A protein surface that mixes nonpolar side chains with charged ones poses a chemical problem: a binder gains by covering the first kind, but pays for any polar group it takes from water and leaves without a partner. The target here, a PIN domain-containing protein, presents such a surface across its helices and loops.

Target sequence: MATLVDTNVLVDVAVRDPVWLGWSRAALTRAAAEQPLLINPVIYAEFSVRYDDIETVDQLLPQSDFHREGLPWAAAFAAGVAFGRYRRTGGARERVLPDFMIGAHAAIRGYSILTRDPKGYRTYFPMVPLITPETHP

Starting minibinder, 67 residues: QTTKERHKAKAKFYKEEIKFIENPAVKEMLQELVNIIQRGLENGGSLQIIGELLDFIRAYLKIFGLL

Predicted complex (target, then binder):
Amino acid sequence: MATLVDTNVLVDVAVRDPVWLGWSRAALTRAAAEQPLLINPVIYAEFSVRYDDIETVDQLLPQSDFHREGLPWAAAFAAGVAFGRYRRTGGARERVLPDFMIGAHAAIRGYSILTRDPKGYRTYFPMVPLITPETHP
Amino acid sequence: QTTKERHKAKAKFYKEEIKFIENPAVKEMLQELVNIIQRGLENGGSLQIIGELLDFIRAYLKIFGLL
Repeated sequence: MATLVDTNVLVDVAVRDPVWLGWSRAALTRAAAEQPLLINPVIYAEFSVRYDDIETVDQLLPQSDFHREGLPWAAAFAAGVAFGRYRRTGGARERVLPDFMIGAHAAIRGYSILTRDPKGYRTYFPMVPLITPETHP
Repeated sequence: QTTKERHKAKAKFYKEEIKFIENPAVKEMLQELVNIIQRGLENGGSLQIIGELLDFIRAYLKIFGLL
């Protein structure tokens, strides 16, 4: 068991978001006390957009705090299928493939997701437990 | 039974159970996925990936009360 940490929570802490720092930091602390915190290459990539240097990202996401796990190939495939279905049936392009990869990773491994934005995960990954401001104020 | 034979049996069973899922988005995704799995089993697809995808489908069937 582990908790995948969505990019929005990591950014809140890194930039010291004036609205969300308090919740996101407390949520990370509570989740870490119960299970290992994980990030994957998709989360790493989304986080890294903000920074010019590898060492800056590694200092902000130290492996002592955030375990790194590769995206399982089955999760990547399932995400592609789900995203393809979403685009063919929804018409709108509000949701992007990274959300589906994170959701499928958690679903395949039986992980929770810590996120401020749970809507991207609910439709296709209903078995994934979500830690959100609504469920864990 | 071999791993391939076990996967074929699971895929056949899950394909029938998926028909009872009432959420149309999930149902259609899983129908596509189980068909892909069955073709993969016939065409030499990775048994490891197929096994993980079958476990993925199983988790849905459990949440919808079909297992």

The binder meets the site with helices 2 and 3. Each mutant is made from, and compared with, the best sequence so far, called the working design. All structures and binding outcomes described here come from computation, and none has been measured.

## Mutant 1: I49V

The I49V mutant's predicted binding parallels that of the working design. On binder helix 3, I49 rests against target W73 and A74. Valine, one carbon smaller, keeps A74 but no longer reaches W73, which suggests that this contact with the tryptophan contributes little. Isoleucine stays.

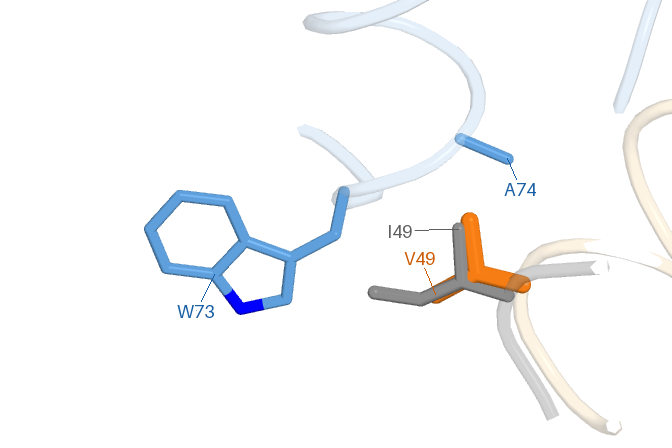
I49V beside target W73 and A74, with the old side chain in gray, the new one in orange and target residues in blue. Only one of the repeated predictions is pictured each time, with dashes for its possible hydrogen bonds; the text follows the consensus of the predictions, so the two can differ.

## Mutant 2: Y60Q

For Y60Q, the prediction is that binding improves. The helix 3 tyrosine hydrogen-bonds to the backbone of target Y124 and lies against Y124, P126 and M127. Glutamine keeps the hydrogen bond and the contacts with P126 and M127. Elsewhere, binder V26 gains target P126, and binder F56 trades target A78 for M127. A slimmer hydrogen-bonding side chain may let the binder settle better against this loop. Y60Q is carried forward.

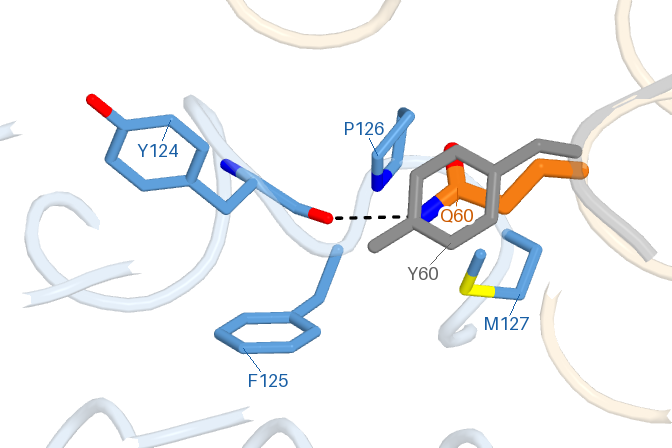
Y60Q with target Y124, F125, P126 and M127.

## Mutant 3: A25G

With A25G in the binder, predicted binding goes down. A25, on helix 2, only grazes target T123 and Y124, and glycine keeps just the faint contact with Y124. The lost methyl group may matter at the interface, or glycine's flexible backbone may make the helix less stable. Alanine is retained.

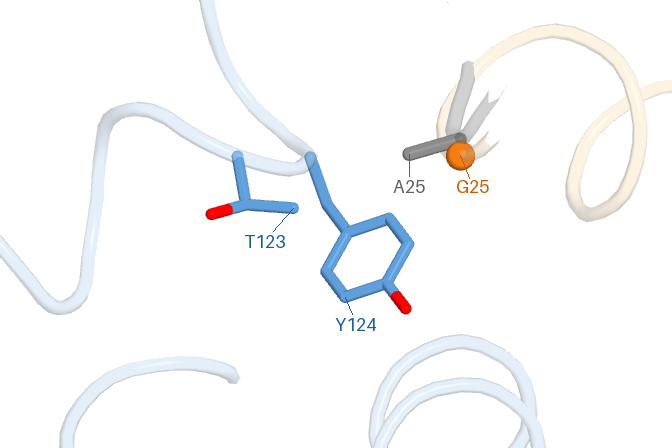
A25G near target T123 and Y124.

## Mutant 4: M29Y

Modelling suggests that M29Y has little effect on recognition of the target. M29, on helix 2, contacts target A82 and Y124. Tyrosine keeps both, adds V81 and R85, and hydrogen-bonds to the backbone of A78, while packing against target R85 passes from binder E28 to E32. The added contacts bring no clear gain, perhaps because taking a hydroxyl out of water offsets them. Methionine stays.

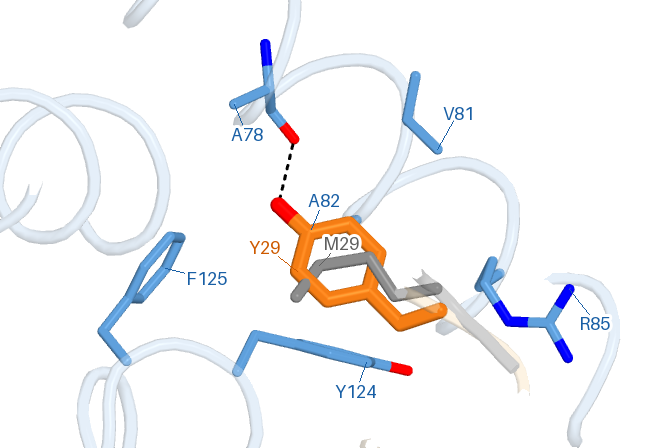
M29Y among target A78, V81, A82, R85 and Y124.

## Mutant 5: E28N

The sequence containing E28N is predicted to bind about as tightly as the working design. E28, on helix 2, lies along target R85 and forms a salt bridge with it, whereas the shorter, neutral asparagine hardly reaches the arginine. This ion pair seems to be worth little, as is common where water competes for both charges. The change is not adopted.

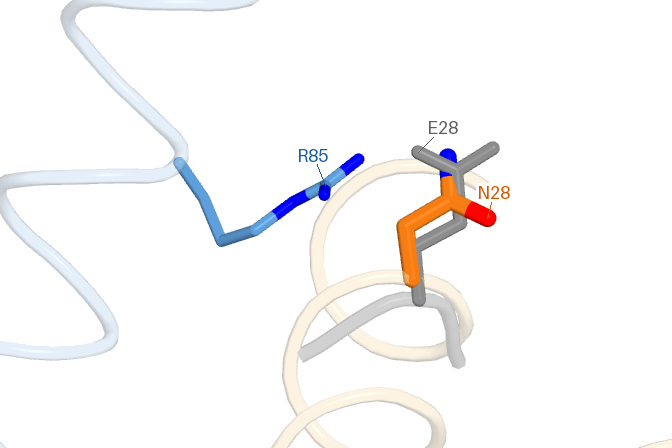
E28N beside target R85.

## Mutant 6: A59I

The computed binding outlook for A59I is strongly negative. A59, on helix 3, makes only glancing contact with target M127, and with isoleucine the binder cannot be placed reliably on the target. There are thus no new contacts to interpret, though a branched, nonpolar side chain may fit this spot poorly. The working design is unchanged.

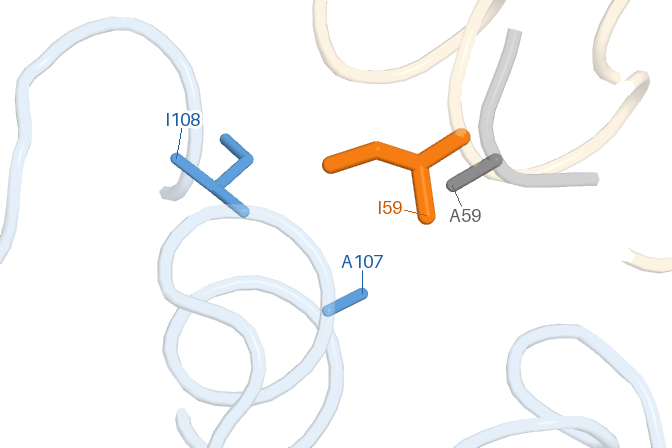
A59I near target A107 and I108.

## Mutant 7: L33K

In predicted binding, the L33K mutant underperforms the working design by a wide margin. L33, on helix 2, sits against target F77 and V81, and the lysine mutant yields no trustworthy bound arrangement. The likely cause is a charge pushed into a nonpolar patch with nothing to replace its surrounding water. Leucine is kept.

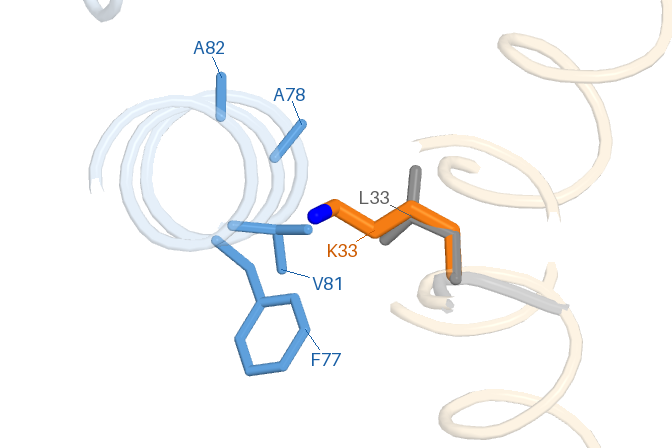
L33K laid onto the earlier design's pose, with target F77, A78, V81 and A82.

## Mutant 8: I63Y

The result for I63Y is that predicted binding improves greatly. I63, late in helix 3, contacts target M127, while tyrosine covers both P126 and M127. Packing against target R85 also shifts from binder E28 to M29. Aromatic rings pair well with proline rings and methionine sulfur, so broader coverage of this loop plausibly explains the gain. I63Y joins Y60Q in the working design.

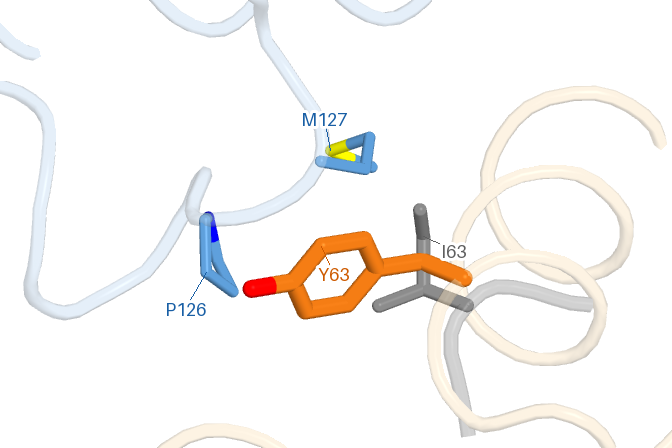
I63Y with target P126 and M127.

## Mutant 9: E28T+F56I

When E28T+F56I is made, predicted binding goes down sharply. Beforehand, binder E28 pairs with target R85, and F56 on helix 3 nestles among target A107, I108, F125 and M127. Afterward, no dependable complex emerges. Since E28N is tolerated, suspicion falls on the loss of the aromatic ring, but this mutant cannot separate the two changes. Neither is kept.

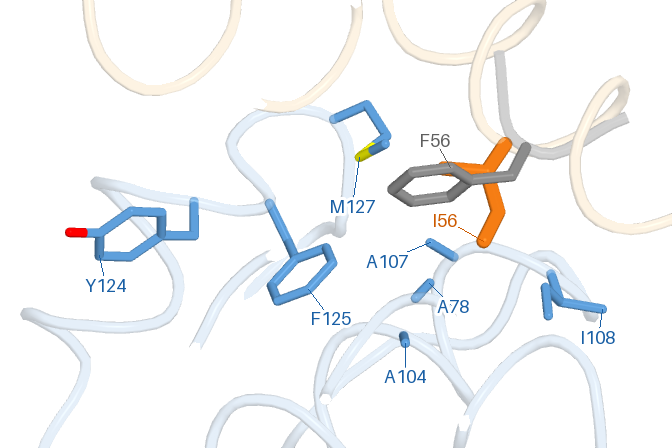
F56I among target A78, A107, I108, F125 and M127.

## Mutant 10: T2S

The model suggests that T2S leaves recognition of the target essentially unaffected. Position 2 lies in a loop at the binder's amino terminus, where neither threonine nor serine makes lasting contact with the target. Exchanging small hydroxyl-bearing residues away from the interface would be expected to do little. Threonine remains.

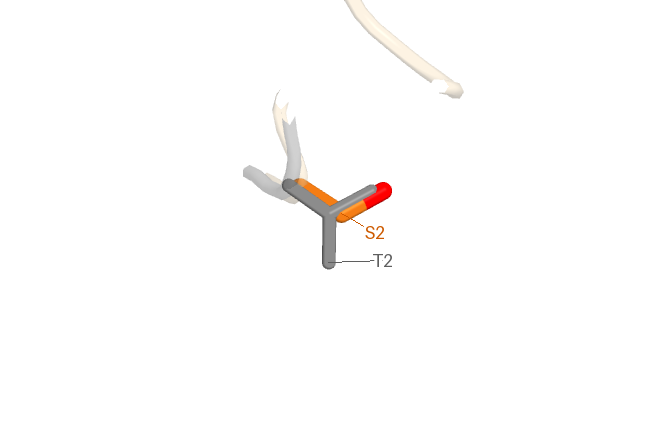
T2S, with no target residue close enough to be drawn.

## Mutant 11: E52W

The sequence containing E52W is predicted to bind much more loosely. E52, on helix 3, touches target A74 and forms a salt bridge with R109. Tryptophan lies against A74, I108 and R109 but cannot pair with the charge, and binder M29 loses its contact with target R85. The extra nonpolar surface apparently fails to repay the lost ion pair, or the large ring may disturb the fit. Glutamate stays.

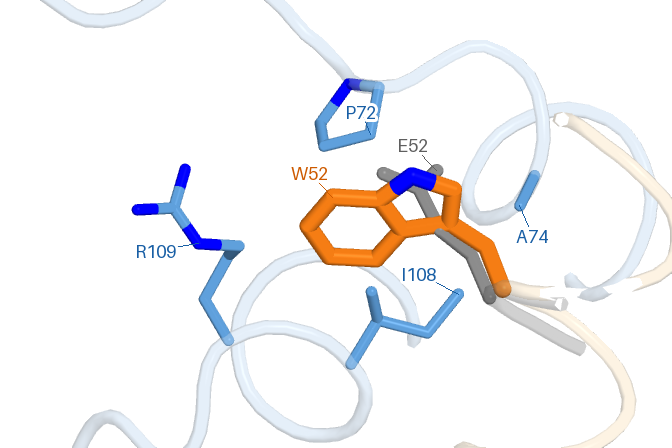
E52W with target P72, A74, I108 and R109.

## Mutant 12: Q60K

For Q60K, the modelled binding outlook is very unfavorable. Binder Q60 hydrogen-bonds to the backbone of target Y124 and rests on M127, whereas the lysine mutant has no credible placement on the target. Tyrosine and glutamine both make that bond with neutral groups, so a charge may be too costly to shield from water here. Glutamine is retained.

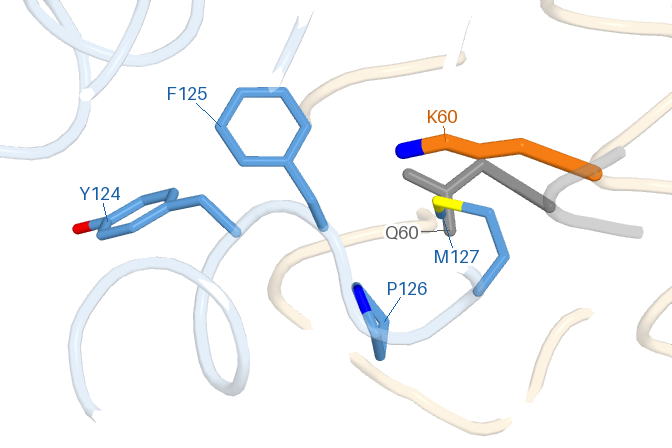
Q60K with target Y124, F125, P126 and M127.

## Mutant 13: I36K+A59K

The I36K+A59K mutant outperforms the working design in predicted binding. On helix 2, K36 leans on target F77 as isoleucine does. On helix 3, K59 replaces alanine's faint contact with target M127 with hydrogen bonds to the backbone of A107 and I108. Binder L53 also gains target F77, while binder M29 loses target R85.

A107 and I108 lie near the end of a target helix, where backbone carbonyls can welcome a positive donor. That makes K59 a plausible source of the gain, although the pair does not show how the credit divides. Both changes are carried forward.

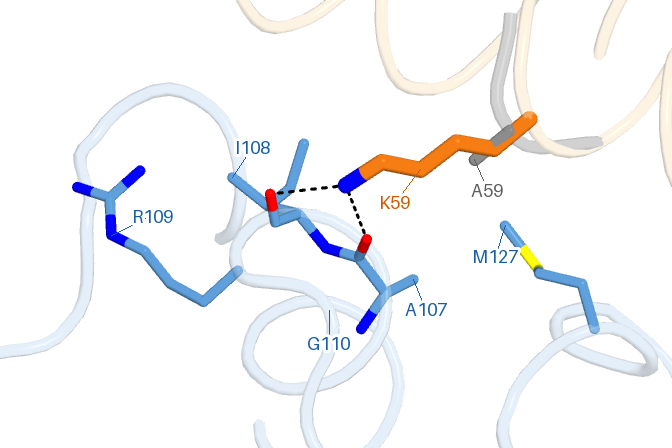
A59K with target A107, I108, R109, G110 and M127.

## Mutant 14: A25T+K59L

For A25T+K59L, computed binding deteriorates severely. Threonine at binder position 25 preserves alanine's contact with target Y124. Leucine at 59 gives up the hydrogen bonds to target A107 and I108 and merely brushes A107 and M127. Those lost bonds are the more visible explanation, but threonine, a poorer helix former than alanine, may add to the cost. Neither change is adopted.

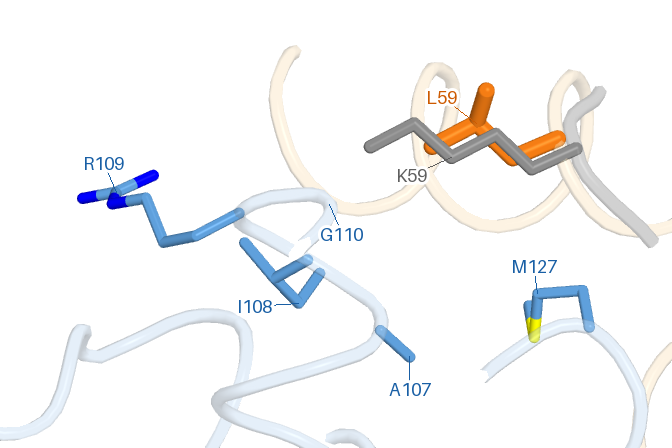
K59L with target A107, I108, R109, G110 and M127.

## Mutant 15: K59V

If K59V is made alone, predicted binding falls steeply. Valine's side chain cannot hydrogen-bond to target A107 or I108 and only skims M127, which binder F56 also ceases to contact. This single change shows that the lysine matters in the modelled complex. Together with the isoleucine and leucine mutants, it suggests that position 59 suits a long donor and accommodates branched hydrocarbon poorly. Lysine stays.

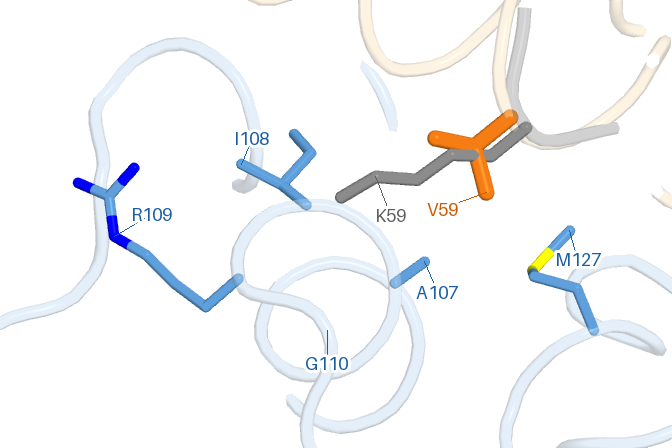
K59V with target A107, I108, R109, G110 and M127.

## Mutant 16: F56V

Modelling suggests that F56V hinders recognition of the target. Valine keeps the contacts with target A107 and I108 but falls short of F125 and M127, and a new contact between binder E52 and target I108 does not make up the difference. The phenyl ring appears to bridge the target's helix and loop as a smaller aliphatic group cannot, which also fits the E28T+F56I result. Phenylalanine is kept.

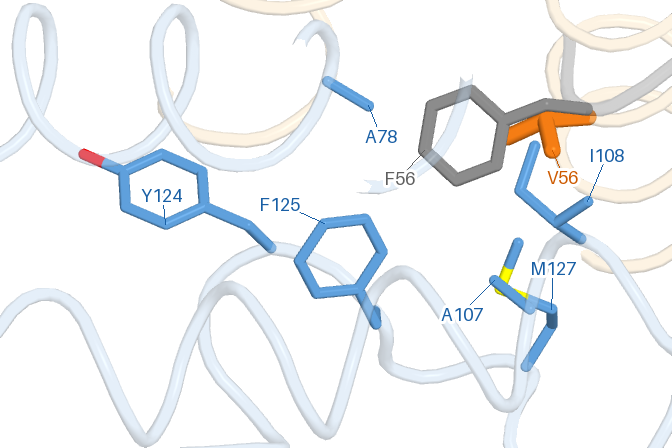
F56V among target A107, I108, F125 and M127.

## Mutant 17: Q60I

The sequence containing Q60I is expected to bind more loosely. Isoleucine still touches target M127, and binder F56 regains target A78, but the hydrogen bond to the backbone of target Y124 is gone. Across tyrosine, glutamine, lysine and isoleucine, the simplest reading is that position 60 favors a neutral hydrogen-bonding group of modest size. Glutamine remains.

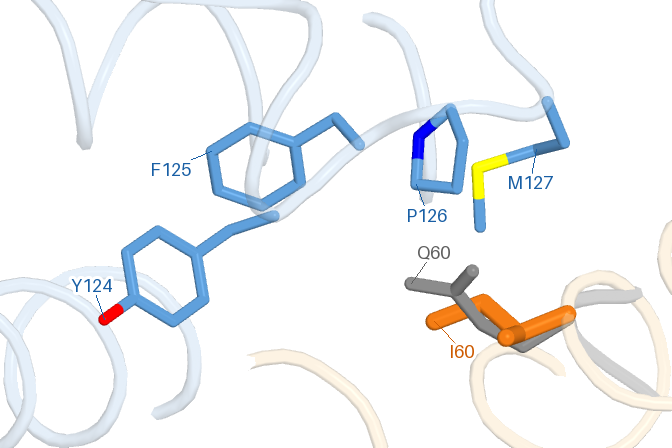
Q60I with target Y124, F125, P126 and M127.

## Mutant 18: L33M

The predicted binding outlook for L33M is roughly neutral. In the working design, binder L33 contacts target F77, while methionine meets A78 and V81 instead. One set of nonpolar contacts seems to substitute for another. Set beside L33K, this suggests that hydrophobic character matters more here than exact shape. Leucine stays.

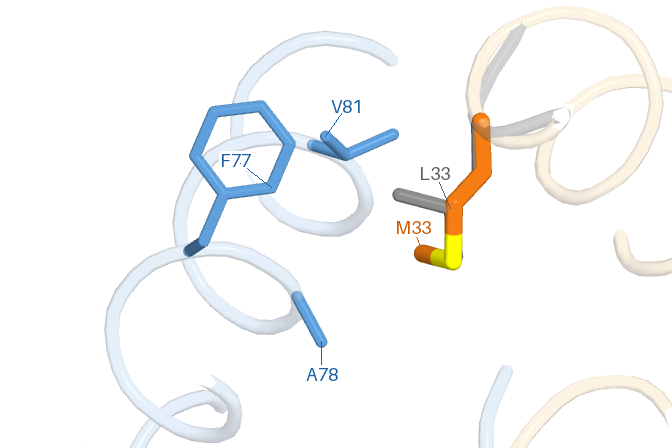
L33M with target F77, A78 and V81.

## What this target asks of a binder

The best design of the series carries I36K+A59K+Y60Q+I63Y. It is predicted to bind far better than the starting sequence, and its interface is modelled with confidence.

Final sequence: QTTKERHKAKAKFYKEEIKFIENPAVKEMLQELVNKIQRGLENGGSLQIIGELLDFIRKQLKYFGLL

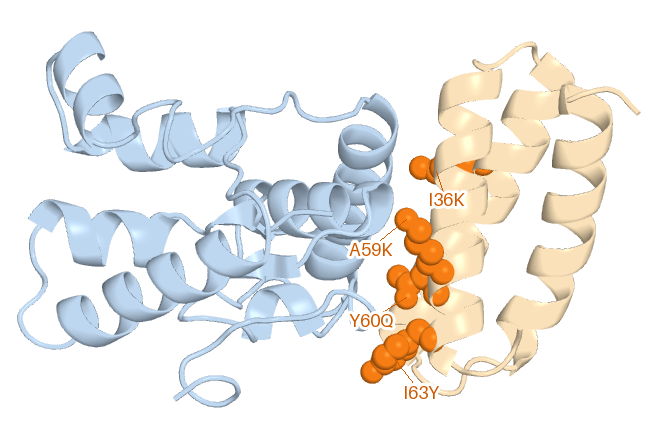
The whole final complex, with the target in pale blue, the binder in pale orange and the side chains that differ from the start as orange spheres.

The predictions favor a helix 3 that combines aromatic packing with hydrogen bonds to the target's backbone. Phenylalanine at binder position 56 spans target A107, I108, F125 and M127, and tyrosine at 63 covers P126 and M127. Between them, the models prefer lysine at 59, reaching the backbone of target A107 and I108, and neutral glutamine at 60, bonding to that of Y124. Glutamate at 52, paired with target R109, is strongly preferred to tryptophan.

On helix 2, the predictions favor leucine or methionine at 33, facing the patch around target F77 and V81, and alanine over glycine at 25. Lysine at 36 maintains contact with target F77, though its own contribution is untested. There is latitude at binder positions 2, 28, 29 and 49, where the single changes tried make little predicted difference.

The models disfavor lysine at 33 or 60, smaller aliphatic residues at 56, branched nonpolar residues at 59, and loss of the hydrogen bond at 60. Added contact alone does not ensure better predicted binding: each side chain should match the chemistry of the target surface it covers, backbone included.